Designing a minibinder for a Spirochaetales serine aminopeptidase S33 protein

Our target is a serine aminopeptidase S33 domain-containing protein from a Spirochaetales bacterium.

Target sequence: MGTGSSQGLLGKVGKLIARSHVSKHGSKHPDALLDKMSFGSYNKKIPNAQTPFDWLSRDKEQVADYIEDPLCGFVCTSKFFEDLLDGIEMANNRVLARKLPVDLPLLIISGTEDPVGGYGKGVRKVYELYRDCNISDITLTLIPEARHELLQETNRQSTKEYLYNWMKQRL

Starting binder sequence: QRRRRLKALIIIGGSAASLLELAERAKLFPDRFEDRFQKFFTGDLDKDEPFRLFDDMAKSARRGRMPSIVPVYED

The predicted pose of the binder on its target:
């Protein structure tokens, strides 16, 4: 279930489940079902995955740091999932995309192995939506082999240099 | 009440959910990072500060305290 980058019937069903769980168990209920539905497939393309979070980065030390951080790696609440699915629905709204200034420089950067961005396909659809809204300076950059957390990936230094140079050229 | 103008948008990590919120919810970007980014665009930064800023943002985003969107404003 590609809830991070998709809308449609599955997203609407997920919202109904989230609302039901909020009603039954409260907003702060840790929601193992929705957590599994949302993130449970993210390791699917990773051979011999060692943790539930290998999709974050190829850098195993960064994944271990995430797991050990008490402010990370917890099961999200039913309310969190309701809000997430509402936000995904809004993010694909052409009316809101058309409110951006056409001369606003826009960079979309994602890993080709990032399930949240649909392995490049989801972020490409967003890129094309904004280009159809006549944004004149839009860049889509797909980082080969990179997973979700580009700034904690194995090649994070070159990614930071890329970001710096992209920003500097637009001063 | 004056609305801030966006100077640039950078979307890191490719979540479709965060793209539209940038135009509507720049306040999700913590003020401490906004000031450092504005100094970058005015040229007043130490050469190494942008890379420290990226590291701090990545840590904050990992903990769910900042979206993977970097709004840049022009006053």
């Amino acid at each position: 279930m590609g809830t991070g980058s998709s809308q449609g019937l599955l997203g609407k069903v997920g919202k109904l489940i989230a609302r039901s769980h909020v009603s039954k168990h409260g907003s702060k209920h840790p929601d193992a079902l929705l957590d599994k539905m949302s993130f449970g497939s993210y390791n699917k393309k990773i051979p011999n995955a060692q943790t539930p979070f290998d999709w974050l980065s190829r850098d195993k030390e960064q994944v271990a740091d995430y797991i050990e951080d008490p402010l990370c790696g917890f099961v999200c609440t039913s309310k969190f999932f309701e809000d997430l699915l509402d936000g995904i629905e809004m993010a694909n709204n052409r009316v809101l995309a058309r409110k951006l200034p056409v001369d606003l420089p826009l960079l979309i950067i994602s890993g080709t192995e990032d399930p949240v961005g649909g392995y490049g396909k989801g972020v490409r659809k967003v890129y094309e939506l904004y280009r159809d809204c006549n944004i004149s300076d839009i860049t889509l950059t797909l980082i080969p082999e990179a997973r979700h957390e580009l700034l904690q990936e194995t090649n994070r230094q070159s990614t930071k240099e890329y970001l710096y140079n992209w920003m500097k050229q637009r001063l | 009440q004056r609305r801030r103008r966006l100077k640039a948008l950078i979307i890191i990590g490719g979540s479709a959910a965060s793209l539209l919120e940038l135009a509507e919810r720049a306040k999700l970007f913590p003020d401490r990072f906004e000031d450092r980014f504005q100094k970058f665009f005015t040229g007043d930064l130490d050469k190494d500060e942008p890379f420290r800023l990226f590291d701090d943002m990545a840590k904050s985003a990992r903990r769910g305290r900042m979206p993977s969107i970097v709004p840049v404003y022009e006053d």

Every structure and every effect on binding described here comes from a prediction model, and none from a laboratory measurement.

The first trial makes three changes to the starting binder, our initial reference: Gly13Val, Leu20Phe and Phe51Tyr. Gly13, in a loop, forms a backbone hydrogen bond with the target's Ile109. The other two sit in helices, Leu20 against target Ala91 and Leu96, and Phe51 against target Lys160, Glu161 and Tyr164. For these changes, predicted binding is lower. The model cannot place the variant reliably. All three side chains grow, so crowding is possible, but we cannot say where. We keep the reference.

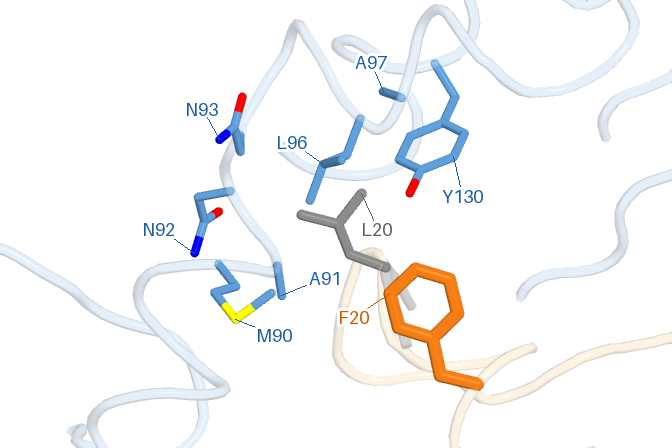
Leu20Phe laid onto the earlier pose near target Ala91 and Leu96, with the old side chain gray, the new one orange and target residues blue. Here and below, any dashes link polar atoms that lie close in one sampled model; only those that persist from model to model count as bonds in the text.

Next we try Lys7Arg, Ala16Pro and Arg65Asp. The old residues only graze the target: Lys7, on the first strand, near Leu104, Pro105, Arg170 and Leu171, and the loop residues Ala16 and Arg65 near Val126 and Leu71, respectively. Under these changes, modelled binding is better. The binder shifts, and its Gly13 gains a backbone hydrogen bond to target His148. Arg7 and Pro16 touch the target lightly, and the binder's Asp65 makes no lasting contact. Proline may usefully stiffen the loop, though the credit belongs to the set, which becomes our reference.

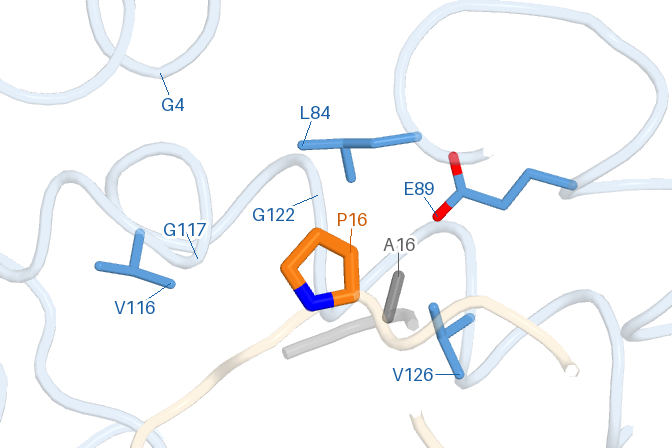
Ala16Pro, with target Val116, Gly117, Gly122 and Val126.

Now consider Leu6Thr, Leu9Phe and Ala58Leu. Leu6, just before the first strand, rests on target Leu104. Leu9 pairs its backbone with target Pro105 and Leu107 and leans on Leu106. Ala58, in the third helix, meets target Leu151 and Gln152, hydrogen bonding to the latter through its backbone. There is reason to expect that these changes make binding much weaker. No dependable complex emerges. Perhaps the larger residues at 9 and 58 lack room, or threonine covers too little hydrophobic surface.

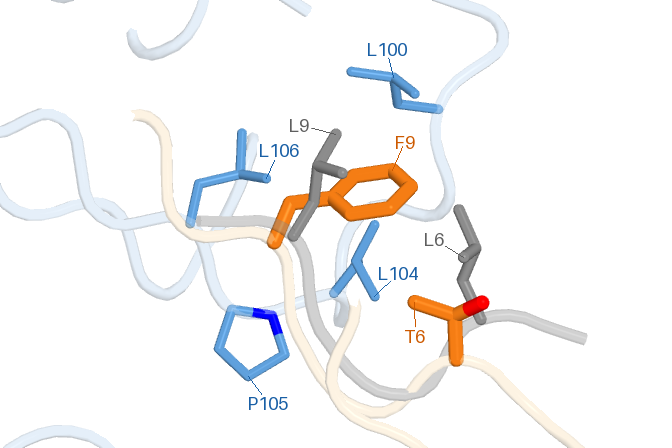
Leu9Phe and Leu6Thr, with target Leu104, Pro105 and Leu106.

The fourth trial pairs Leu20Val with Arg62Tyr. In the present reference, Leu20 has no stable partner. Arg62, in the third helix, forms a salt bridge with target Asp65, hydrogen bonds with Gln62 and Gln152, and lies against Cys72. The model suggests that the pair leaves affinity far lower than before, and the binder's position becomes uncertain. Tyrosine cannot supply arginine's positive charge, a plausible cause, although the valine may contribute.

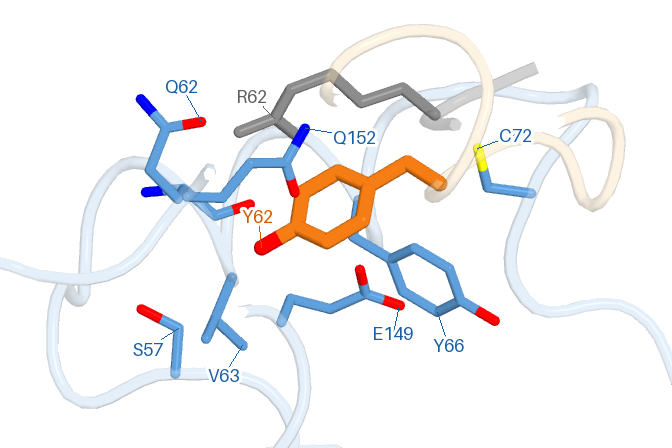
Arg62Tyr, with target Gln62, Cys72, Glu149 and Gln152.

Then comes a single change, Ile10Val. This strand residue nestles against the target's Leu107, Trp166 and Met167. For Ile10Val, computed binding is lower. Valine keeps those partners and binder Ala8 reaches target Pro105, but binder Phe40 loses target Lys168 and Leu171. Being one carbon smaller, valine probably fills this hydrophobic patch less completely. Isoleucine stays.

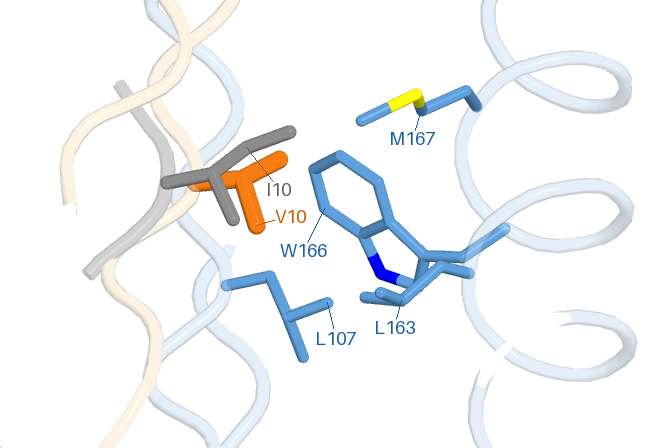
Ile10Val, with target Leu107, Trp166 and Met167.

With Gly13Asn, we return to the loop glycine whose backbone bonds to target Ile109 and His148. Under this change, predicted binding is essentially unaffected. Asparagine keeps the Ile109 bond, lies against His148, and hydrogen bonds to target Glu149 and the backbone of Leu150. So a side chain can fit here, but its new bonds may merely repay the cost of shedding water. We retain glycine.

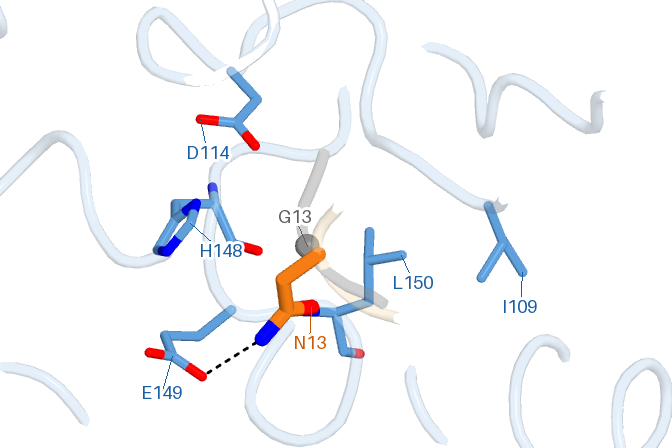
Gly13Asn, with target Ile109, His148, Glu149 and Leu150.

The seventh trial combines Phe40Met, Asp44Arg and Arg62Phe. Phe40, in the second helix, covers target Tyr164, Met167, Lys168 and Leu171. The loop residue Asp44 has no regular partner, while Arg62 holds its polar network with target Gln62, Asp65 and Gln152. We have reason to expect much weaker binding from this combination. The model finds no convincing arrangement. Again an aromatic ring replaces the arginine's charge, but losing the broad face of Phe40 could matter too.

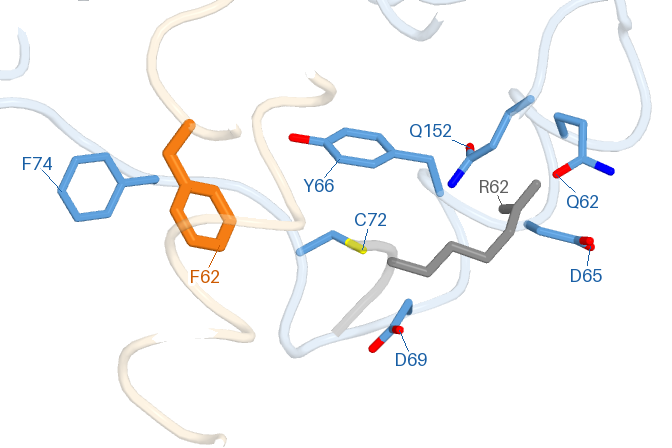
Arg62Phe laid onto the earlier pose, with target Gln62, Asp65 and Gln152.

Now we introduce two glutamines, Leu19Gln and Phe51Gln. Leu19, in the first helix, brushes target Leu96, while Phe51 lies across target Lys160, Glu161 and Tyr164. The model suggests that these changes leave affinity much lower, with no trustworthy placement. A phenyl ring suits both a neighboring tyrosine and the carbon stems of lysine and glutamate. Glutamine probably replaces it poorly, though this trial cannot separate the two changes.

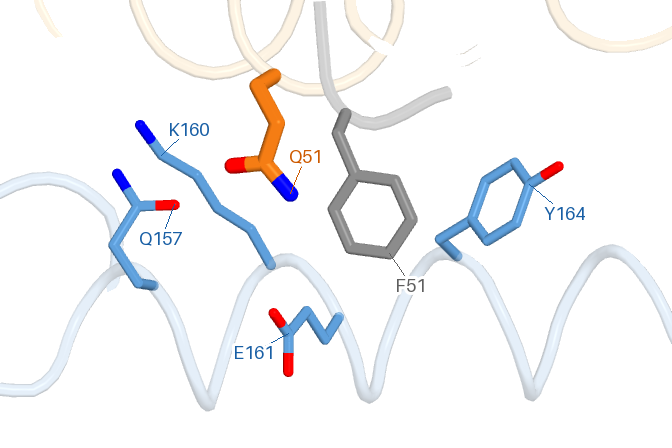
Phe51Gln, with target Lys160, Glu161 and Tyr164.

Next are two loop changes, Ala17Gly and Lys47Phe. Ala17 has no persistent contact, and Lys47 just skims target Tyr164. For this pair, predicted binding is far lower, and the complex is poorly defined. The old contacts do not explain such a drop, and we stay with the reference.

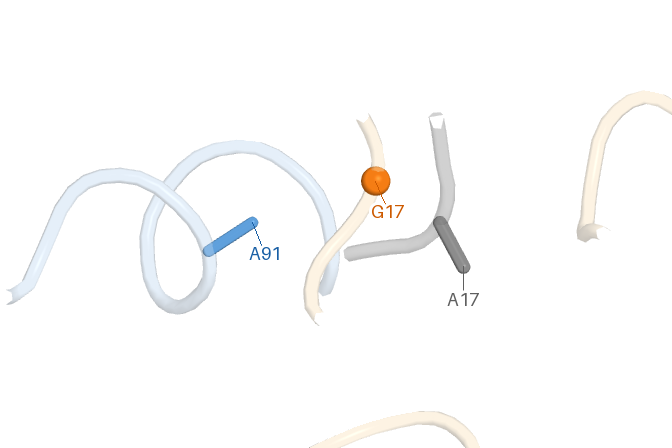
Ala17Gly, with target Ala91.

The tenth trial brings Leu6Glu, Leu9Phe and Phe37Leu. Leu6 and Leu9 lie along the target's stretch from Leu104 to Leu107, and Phe37, in the second helix, touches target Met167. Under these changes, modelled binding is much worse. Once more, the model cannot settle the binder. Both variants carrying Leu9Phe fare badly, but both also make position 6 polar beside a target leucine, so either could be responsible.

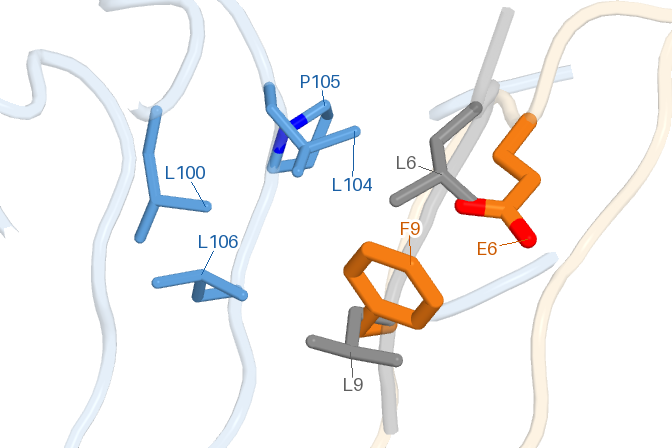
Leu9Phe and Leu6Glu, with target Leu104, Pro105 and Leu106.

Let us take Leu19Phe alone, at the helix position that lightly touches target Leu96. There is reason to expect that it makes binding weaker. The ring only grazes target Leu100, while binder Ile11 picks up target Leu106. These contacts offer no clear explanation, although the added bulk apparently finds no snug site. We keep leucine.

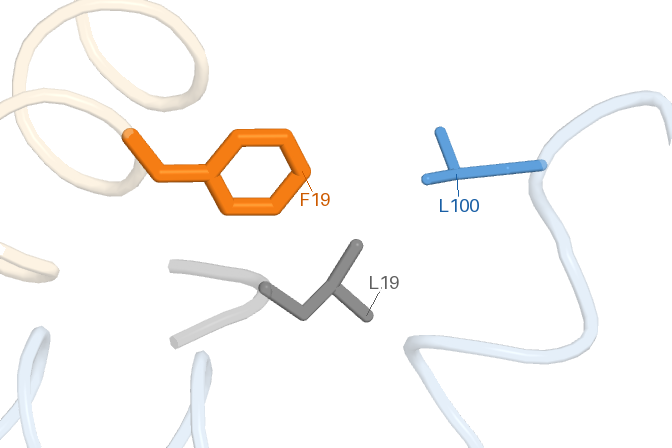
Leu19Phe near target Leu100, with the old binder laid onto the new pose.

Now we combine Gly14Pro with Ala17Gly, in the loop after the first strand. Gly14 makes a backbone hydrogen bond with target Ile109, and Ala17 has no steady partner. The model suggests that this pair leaves affinity higher than before. Pro14 gives up that bond and settles against target Asp114, Val116, Gly117 and Val123, while Gly17 forms a backbone bond with target Gly87. Binder Ala8, Ile10 and Pro16 gain target Pro105, Leu163 and Leu84, respectively, although Gly13 loses its His148 bond and Phe40 loses Lys168 and Leu171. A rigid proline and a flexible glycine may together shape the loop to this surface. The pair becomes the reference, and shows that Ala17Gly can be accommodated with a different companion.

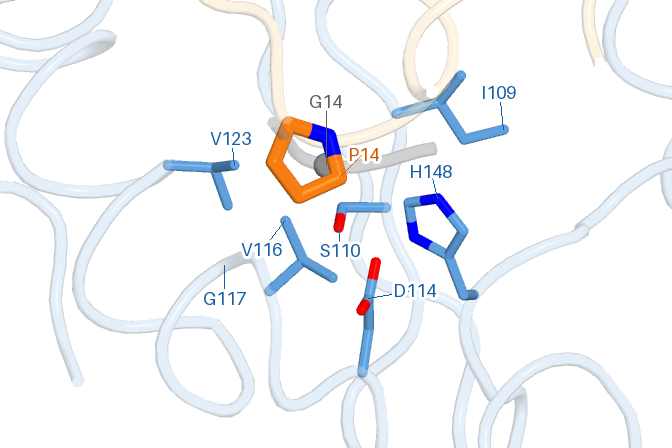
Gly14Pro, with target Asp114, Val116, Gly117 and Val123.

Ser18Trp changes the next residue in that loop, a serine lying against target Leu96. For Ser18Trp, computed binding is far lower. No credible complex is found. Since this change stands alone, the loss belongs to tryptophan, which is probably too large where the loop runs so close to the target.

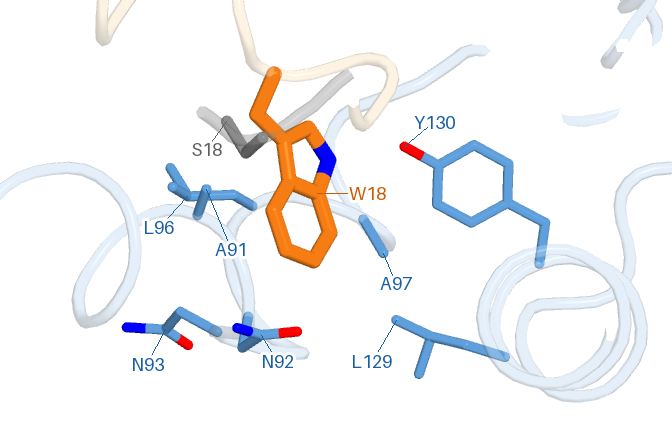
Ser18Trp, with target Ala91, Leu96 and Tyr130.

We revisit the strand with Ile10Phe. The isoleucine now contacts target Leu107, Leu163, Trp166 and Met167. Under Ile10Phe, predicted binding is much worse. The ring loses Leu163 and the binder shifts. Its Leu9, Leu20 and Leu22 find new partners, but Arg7, Ala8 and Pro14 lose target Leu171, Pro105 and Asp114, respectively. Taken with the valine result, this suggests a site fitted to isoleucine's size and shape.

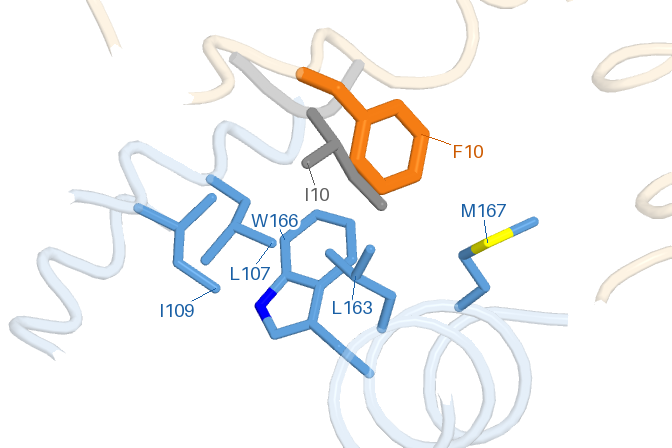
Ile10Phe, with target Leu107, Leu163, Trp166 and Met167.

The fifteenth trial makes Leu9Met, Glu21Ile and Ala58Glu. Leu9 pairs with the target's strand and touches Leu106, Glu21 in the first helix brushes target Met90, and Ala58 sits against target Leu151. There is reason to expect that these changes make binding much weaker. The model offers no reliable placement. A charged glutamate against a leucine is one possible cause, but none of the three is tested alone.

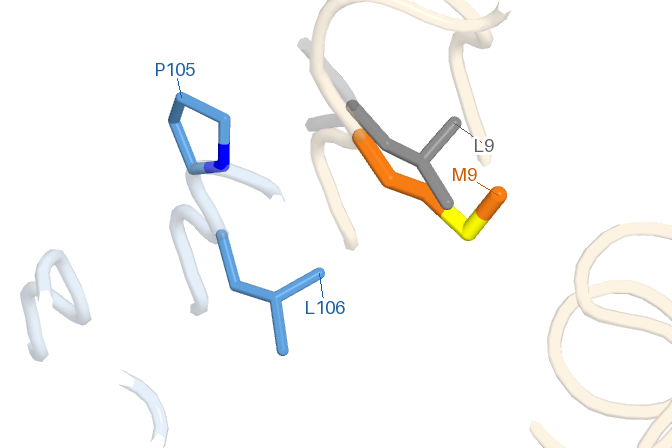
Leu9Met, with target Pro105 and Leu106.

Next come Arg7Phe, Leu20Tyr and Ala23Ile. Arg7 rests on target Leu171. In the first helix, Leu20 now lies against target Lys99 and Leu100, and Ala23 skims target Leu100 and Leu104. The model suggests that this set leaves affinity far lower. Phe7 contacts target Arg170 and Leu171, but Tyr20 only grazes Leu96, and Ile23 only Leu100. Binder Pro16 loses target Leu84 and Gly87, and Ile10 loses Leu163. The bulkier helix face may be easing the neighboring loop away from the target.

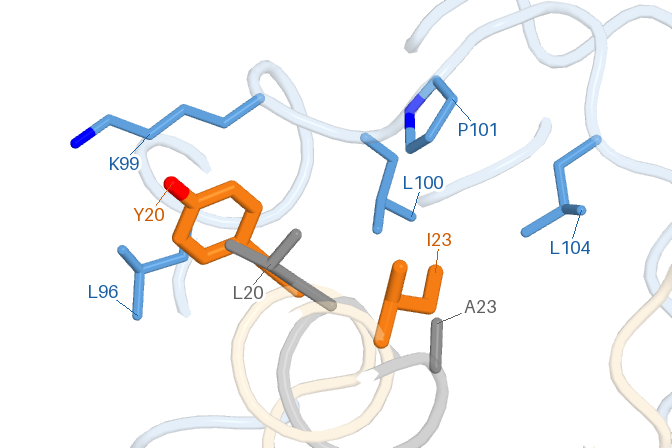
Leu20Tyr and Ala23Ile, with target Leu96, Lys99, Leu100 and Leu104.

We turn to the binder's second strand with Val70Leu, where valine touches target Met167. For Val70Leu, predicted binding is much higher. Leucine keeps Met167 and also reaches target Leu163. Elsewhere, binder Leu19 gains target Val126, while Ile11 loses Ile108 and Pro14 loses Gly117. The longer side chain probably fills more of the hydrophobic patch that Ile10 also occupies. We adopt it.

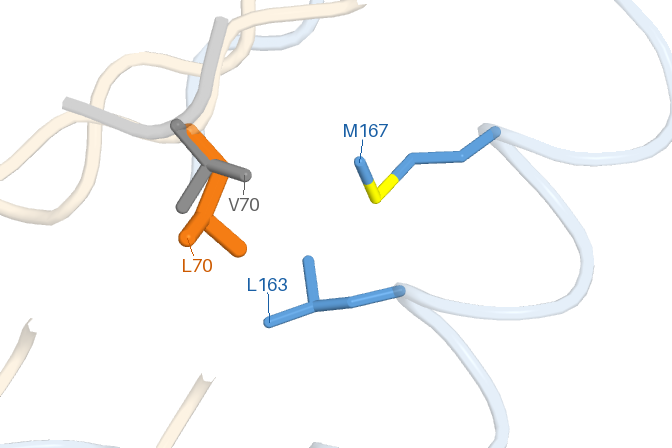
Val70Leu, with target Leu163 and Met167.

This is the best design overall, carrying Lys7Arg, Gly14Pro, Ala16Pro, Ala17Gly, Arg65Asp and Val70Leu. It is predicted to bind far better than the start, and the model is confident in its interface.

Final binder sequence: QRRRRLRALIIIGPSPGSLLELAERAKLFPDRFEDRFQKFFTGDLDKDEPFRLFDDMAKSARRGDMPSILPVYED

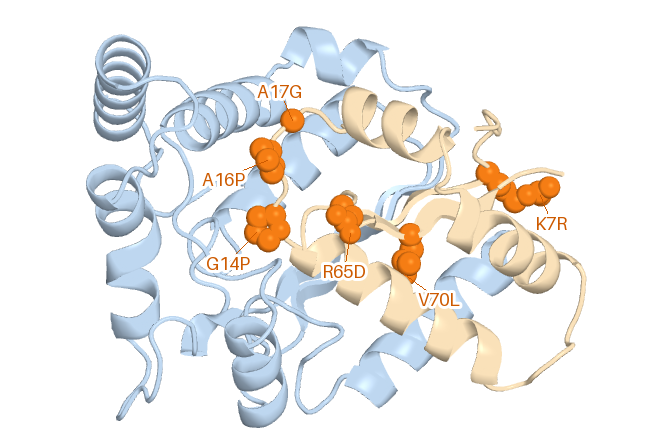
The final complex, with the target pale blue, the binder pale orange and side chains that differ from the start as orange spheres.

So what does this target want? The predictions favor a binder strand, at positions 9 to 13, that pairs its backbone with target Pro105, Leu107 and Ile109. Beside it, they favor closely fitted aliphatic side chains, Ile10 and Leu70, on target Leu163 and Met167. These two have the clearest support, because each position is tested alone. In the following loop, they favor prolines at 14 and 16, glycine at 17 and a small serine at 18.

The favored design also keeps phenylalanines at 40, 41, 51 and 54 along the target helix bearing Tyr164 and Met167, and leucines at 6, 9, 19 and 20. Its Ala58 sits against target Leu151, and Asp55, Arg62 and Arg63 form salt bridges with target Lys160, Glu149 and Asp69, respectively. Support for most of these comes only from modelled contacts or combined changes.

The predictions argue against valine or phenylalanine at 10, tryptophan at 18 and phenylalanine at 19, and more tentatively against polar residues at 6 or aromatic rings at 62. Extra hydrogen bonds at 13 bring no predicted gain. Here, added size is favored where a side chain can reach nearby hydrophobic surface without dislodging the rest of the binder.